User: What is the target, and where is the site?

Reply: It is UPF0235 protein GX648_06580 from the TACK group, possibly just one domain of it. The site spans two helical stretches and the loops and strand beside them, mixing hydrophobic and charged side chains. All structures and binding effects here are model predictions, not experimental findings.

User: The binder is a nanobody, and both chains are numbered sequentially, with no antibody scheme.

Target: MKINETKDGTTISIFVKPNSPKFKIEYDHEDIIVHSTEEPVKGKVNKEIIKEVGKLLGSKVEIISGLTSKQKVLLIINADKTDVEHTLKRAV

Starting nanobody: QVQLQESGGGLVQPGGSLRLSCAASGDVSSILVLGWYRQSPGKQRELVATILDSGRANHVYSVKGRFTISRENAKNAWYLQMNSLKPEDTGVYYCHAILEDLRESWGQGTQVTVSS

Modelled complex:
Amino acid sequence: MKINETKDGTTISIFVKPNSPKFKIEYDHEDIIVHSTEEPVKGKVNKEIIKEVGKLLGSKVEIISGLTSKQKVLLIINADKTDVEHTLKRAV
Amino acid sequence: QVQLQESGGGLVQPGGSLRLSCAASGDVSSILVLGWYRQSPGKQRELVATILDSGRANHVYSVKGRFTISRENAKNAWYLQMNSLKPEDTGVYYCHAILEDLRESWGQGTQVTVSS
Repeated sequence: MKINETKDGTTISIFVKPNSPKFKIEYDHEDIIVHSTEEPVKGKVNKEIIKEVGKLLGSKVEIISGLTSKQKVLLIINADKTDVEHTLKRAV
Repeated sequence: QVQLQESGGGLVQPGGSLRLSCAASGDVSSILVLGWYRQSPGKQRELVATILDSGRANHVYSVKGRFTISRENAKNAWYLQMNSLKPEDTGVYYCHAILEDLRESWGQGTQVTVSS
């Protein structure tokens, strides 16, 4: 599963596509694709993901895996899995 | 699209209370997240609280325990109950929505002034 419960919140496994004309999230079957408007240069994509996903989910976001990779795992702190899944599916 | 209109601002003494309202019109069902932001004199606009479509609310530390964001589904209305107001809460408060297509909508703002 790409969305998992933990004691600290909810994790989501995402694939990042940089250099997009606008920030968007695709939920394609079980895959979560995050389109970043930033160039894939040190920290810019990560900064945008944390900001925009945090804003969308109303929670603090940390990247816990894949800081230098297009495949990342995000922790959505203190968020319920059902809230996260519902919001991401609507944001298509 | 979605139009947002704030109301309920005003002048209040320290320790007082106000309730801000945000009325939404248009494609209200497209709202994913509603939030309240504020802009104090000389500062940038900052987040105060958010509420998800699910009803889950989050508040920033500086207002936690004093402010409560809430939603009244029947009226397409959202509220910010502000208790124990302090002079540093002074500013223009904006209602903000993120829509399903991730576009953002802002209200015009309502002034809150906390002064003795």

With this as the baseline, what does S29G+I98L do?

Reply: The calculation disfavors it, and the mutant has no reliable placement. In the baseline, S29 in CDR1 forms a backbone hydrogen bond with target R90, and I98 in CDR3 rests against target K55 and L56. A looser loop or differently branched side chain could be responsible.

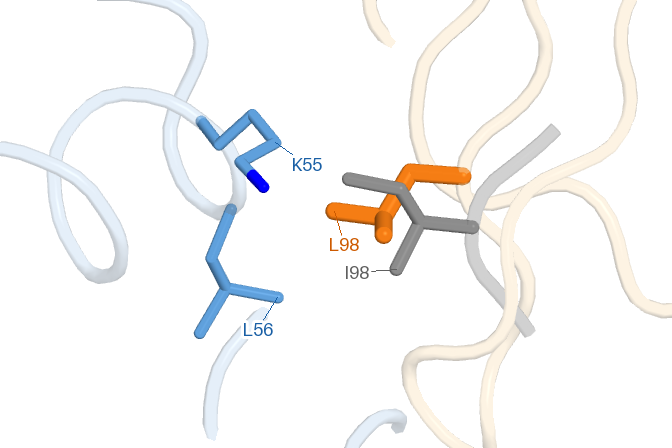
I98L beside target K55 and L56, with the old side chain gray, the new one orange and target residues blue. Throughout, dashed lines are the polar contacts of just the one model drawn; the discussion ignores those that don't recur across predictions.

User: What about V33T in CDR1?

Reply: It is strongly favored and becomes the baseline. Valine only leans against target L56. Threonine, nearly the same shape, keeps that contact and adds a hydrogen bond to the L56 backbone, probably by way of its hydroxyl. Binder L32, T50 and L102 also gain contacts with target L56, G58 and I25, respectively, suggesting a closer overall fit.

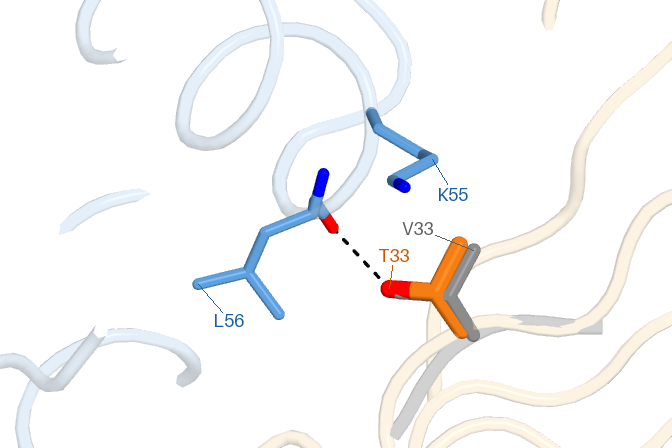
V33T with target K55 and L56.

User: And L32Y+E100V?

Reply: This pair is heavily disfavored, with no dependable binding mode. Binder L32 sits among target L56, R90 and A91, where tyrosine may be too large. E100 in CDR3 has a salt bridge to target R90, which valine cannot make, and a backbone hydrogen bond with target V92. Neither mutation can be singled out.

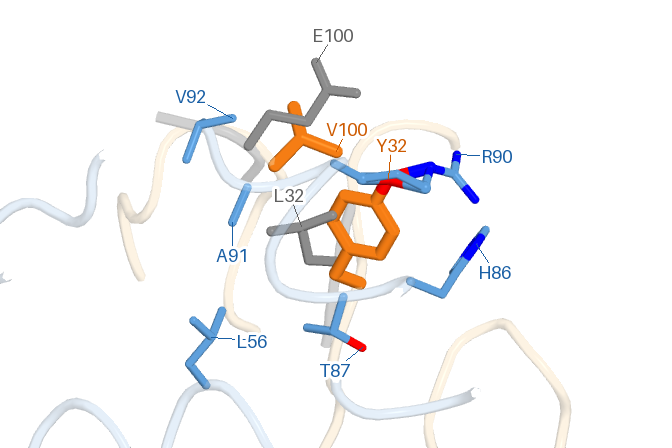
L32Y+E100V near target L56, R90, A91 and V92.

User: How does S30I+I31Y fare?

Reply: The calculation disfavors it. Both CDR1 positions only graze target R90, before and after, so the larger side chains find little to hold. Binder D53 gains some contact with R90, and the contacts leave the decline unexplained.

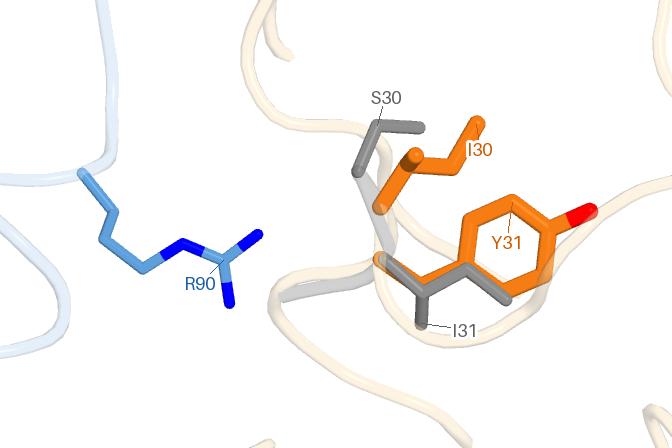
S30I+I31Y beside target R90.

User: What happens with T33A+R56Y?

Reply: It is strongly disfavored, and the model cannot settle on a complex. Alanine lacks the hydroxyl and branch that binder T33 presents to target L56. Binder R56 in CDR2 forms salt bridges with target D80 and D83 and hydrogen-bonds to the backbone of target N78. Tyrosine has no charge to offer that acidic patch. Either loss could matter.

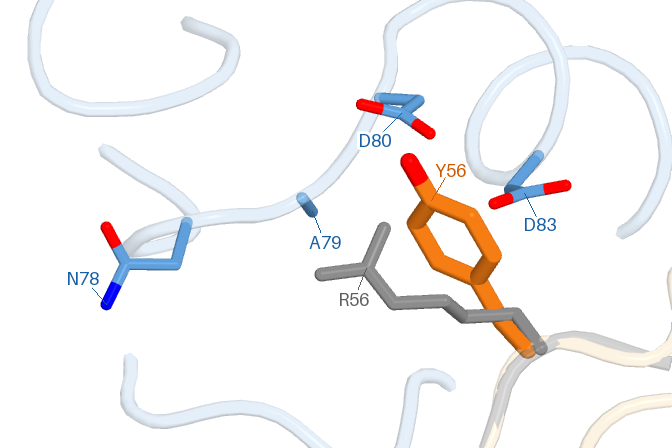
R56Y laid onto the earlier design's pose, with target N78, D80 and D83.

User: What does L102F do in CDR3?

Reply: The calculation disfavors it by a wide margin. Leucine nestles against target F23, K24, I25 and L56. Phenylalanine keeps these and reaches target A91, while binder I31 gains a backbone hydrogen bond to target R90. The added contacts do not explain the result, though the rigid ring may fit awkwardly.

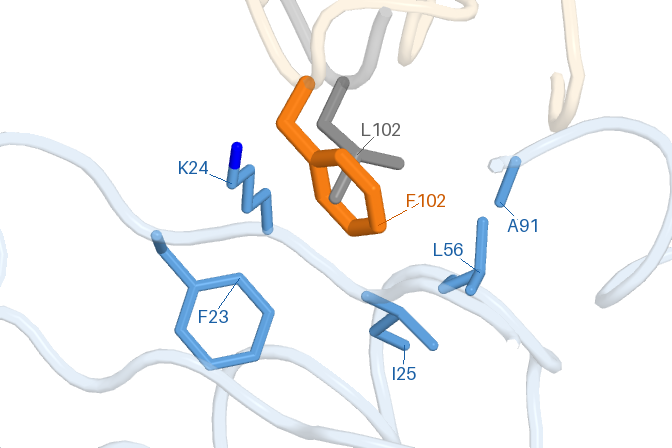
L102F among target F23, K24, I25, L56 and A91.

User: And S29Y+E100L?

Reply: That mutant is disfavored. Binder Y29 retains the hydrogen bond to target R90, as a backbone interaction allows. L100 still touches R90 but loses both the salt bridge and the backbone bond with target V92. Those losses may contribute, although tyrosine's effect is not separated from them.

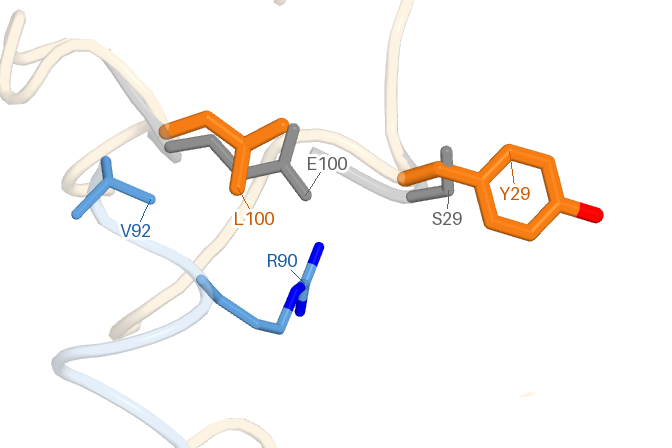
S29Y+E100L with target R90 and V92.

User: How about L102I?

Reply: The calculation prefers the baseline. Isoleucine still meets target F23, K24 and I25 but trades L56 for A91. Binder T50 gains a hydrogen bond to the target G58 backbone, while binder E100 loses its bond with target V92. Since both isoleucine and phenylalanine fall short, leucine's particular shape seems to matter.

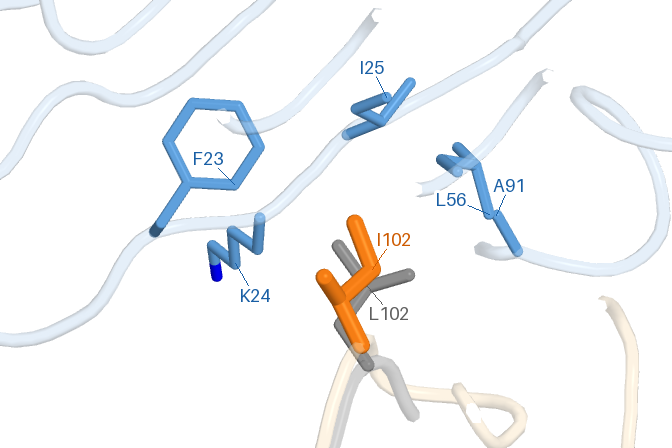
L102I with target F23, K24, I25, L56 and A91.

User: What is the outcome for T33L?

Reply: It is sharply disfavored, and its position on the target becomes uncertain. Leucine cannot supply threonine's side-chain hydrogen bond to the target L56 backbone, and its extra bulk probably crowds the spot.

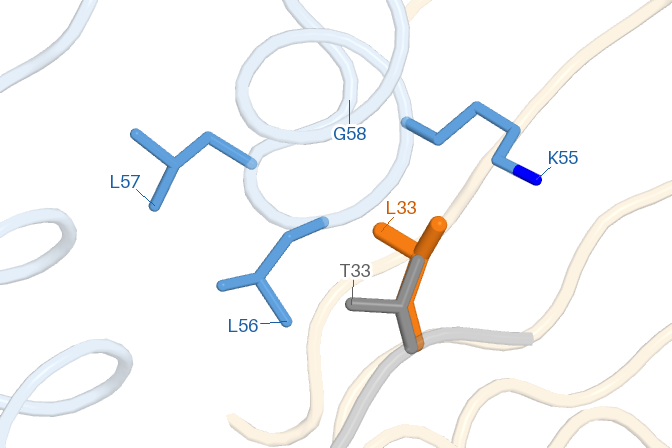
T33L beside target K55, L56, L57 and G58.

User: And E100H?

Reply: The calculation favors it, so it joins V33T in the baseline. Histidine gives up the salt bridge and side-chain contact with target R90, retaining the backbone hydrogen bond with target V92. That salt bridge therefore appears dispensable, but the contacts do not show why histidine is preferred.

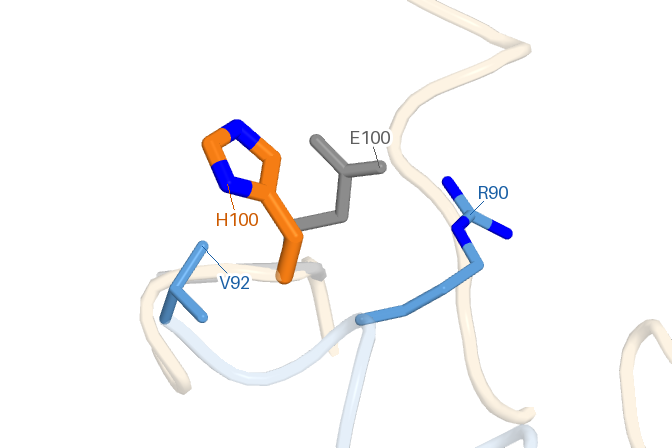
E100H near target R90 and V92.

User: What does I98T do?

Reply: It is strongly disfavored. Isoleucine covers target K55 and L56, whereas the smaller, polar threonine reaches only L56. Binder T50 gains a hydrogen bond to the target G58 backbone and binder L52 meets target D83, without making up the difference. Hydrophobic cover for the lysine's carbon chain probably matters.

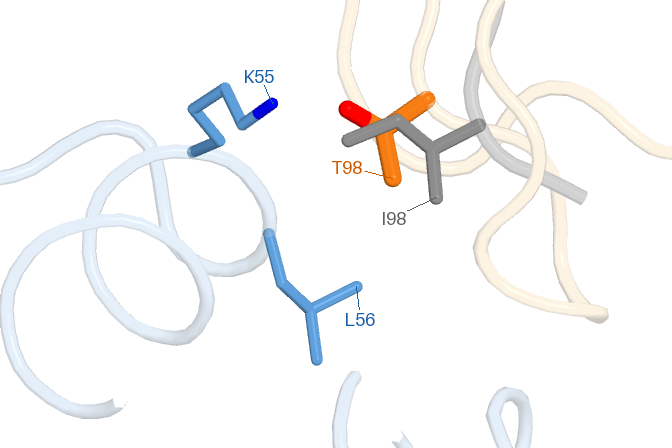
I98T with target K55 and L56.

User: How does L32N+D101S turn out?

Reply: The calculation weighs heavily against it and finds no trustworthy arrangement. Asparagine puts a polar amide where binder L32 meets target L56, R90 and A91. Binder D101 in CDR3 has no steady target contact, so position 32 is the likelier cause, though that is an inference.

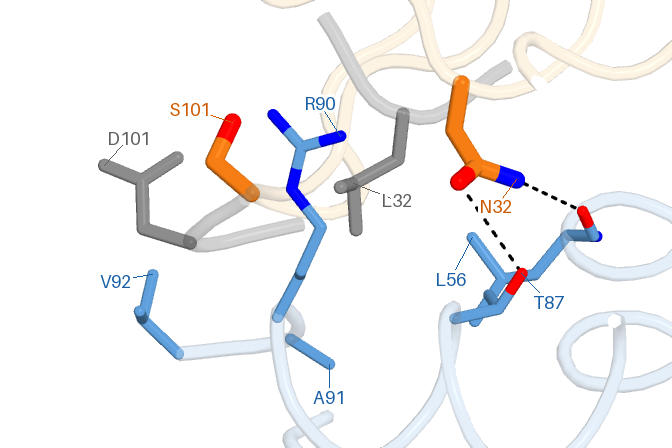
L32N+D101S near target L56, R90, A91 and V92.

User: And D101K?

Reply: This charge reversal is disfavored. Position 101 gains a backbone hydrogen bond with target A91, and binder L52 touches target D83, but binder H100 loses its bond with target V92. The loop may shift into a less suitable alignment with the target's C-terminus.

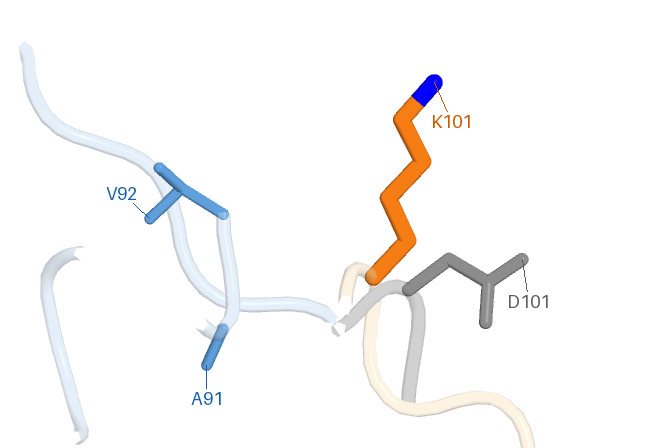
D101K beside target A91 and V92.

User: What about T33M?

Reply: It is strongly disfavored, with no well-defined complex. Methionine is long and lacks the hydroxyl that suits the target L56 backbone. Together with the leucine and valine results, this suggests the position needs both compactness and a hydrogen-bond donor.

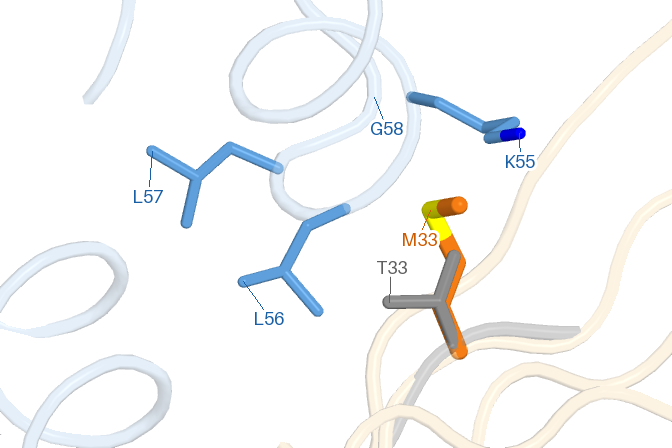
T33M laid onto the earlier design's pose, with target K55, L56, L57 and G58.

User: What comes of N58H+I98Q?

Reply: The calculation disfavors it markedly. Binder N58 in CDR2 hydrogen-bonds to the target G58 backbone, while histidine only brushes target G58, S59 and N78. Binder Q98 still meets target K55 and L56, but with a polar side chain. Other contacts rearrange too: binder S29 loses its bond to target R90, and binder L52 leaves target L57 for D83. The mutations' separate effects are unknown.

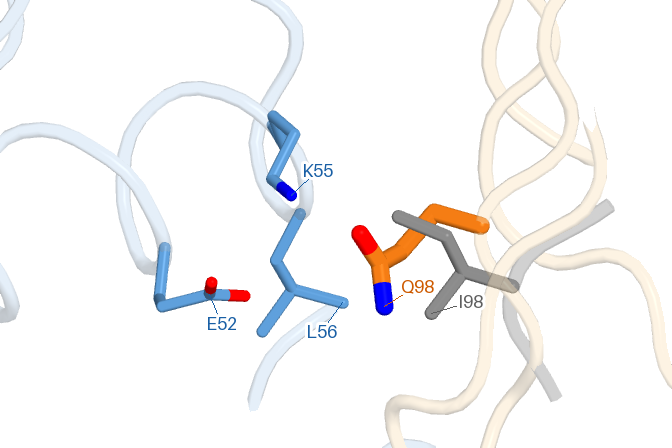
I98Q with target E52, K55 and L56.

User: And S29A+L32W?

Reply: This mutant is greatly disfavored and cannot be placed with confidence. Alanine could in principle keep the backbone bond from binder position 29 to target R90. Tryptophan is much larger than the leucine lodged between target L56, R90 and A91, making crowding a plausible but unisolated cause.

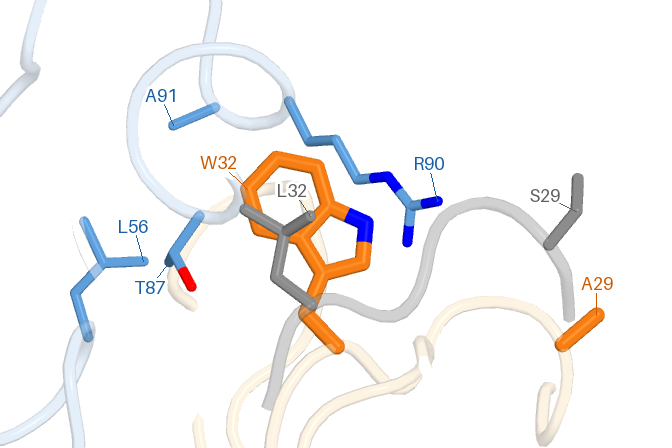
S29A+L32W near target L56, T87, R90 and A91.

User: What does D53E+S54R do in CDR2?

Reply: It is favored, and both mutations enter the baseline. Binder E53 keeps aspartate's hydrogen bond to target H86 and salt bridge with target R90, and now also lies against H86. Binder R54 replaces serine's hydrogen bond to target D83 with a salt bridge and stretches along target T82, D83 and H86. Binder L52 also gains contact with D83. The longer, charge-matched side chains seem to suit this helix, though the credit belongs to the pair.

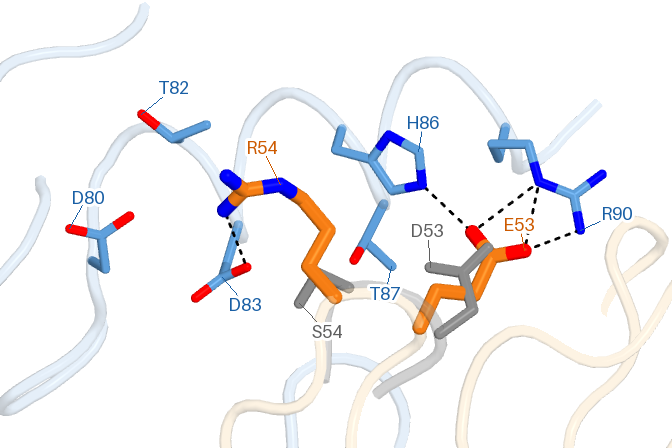
D53E+S54R with target T82, D83, H86 and R90.

User: How does L52V fare?

Reply: The calculation disfavors it. Binder L52 sits against target L57 and D83, which the shorter valine hardly reaches. Binder R56 trades its hydrogen bond to the target N78 backbone for bonds to the target L57 and G58 backbones, and binder R54 loses contact with target T82. Leucine's length may keep CDR2 seated.

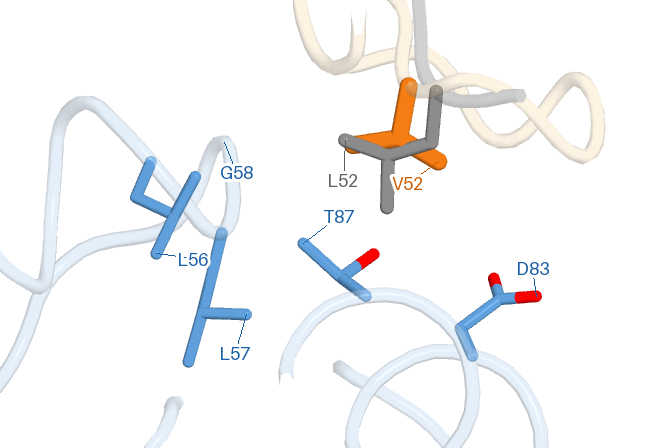
L52V near target L57, G58 and D83.

User: Which design is best overall?

Reply: The one carrying V33T+D53E+S54R+E100H. The calculation strongly favors it over the start, and its interface is predicted with confidence.

Final nanobody: QVQLQESGGGLVQPGGSLRLSCAASGDVSSILTLGWYRQSPGKQRELVATILERGRANHVYSVKGRFTISRENAKNAWYLQMNSLKPEDTGVYYCHAILHDLRESWGQGTQVTVSS

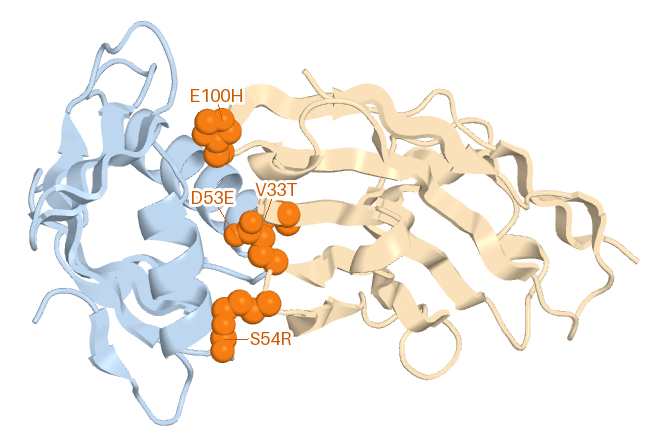
The whole final complex, with the target pale blue, the binder pale orange and side chains that differ from the start as orange spheres.

User: What does this target want from a binder?

Reply: The predictions favor a close fit around target L56. Binder T33 provides a compact hydrogen-bond donor for its backbone, while L32, I98 and L102 provide aliphatic cover. The evidence for L32 comes only from paired mutations.

In CDR2, they favor leucine at 52 against target L57, and E53 together with R54 along target D83, H86 and R90. The favored design also keeps binder R56 near target N78 and D80, and binder N58 bonded to the target G58 backbone, though neither is tested alone. At binder position 100, histidine is preferred to glutamate, with the backbone bond to target V92 intact.

The predictions argue against long hydrophobic side chains at binder position 33, valine at 52, threonine at 98, lysine at 101, and phenylalanine or isoleucine at 102. Extra contacts alone do not reliably improve predicted binding.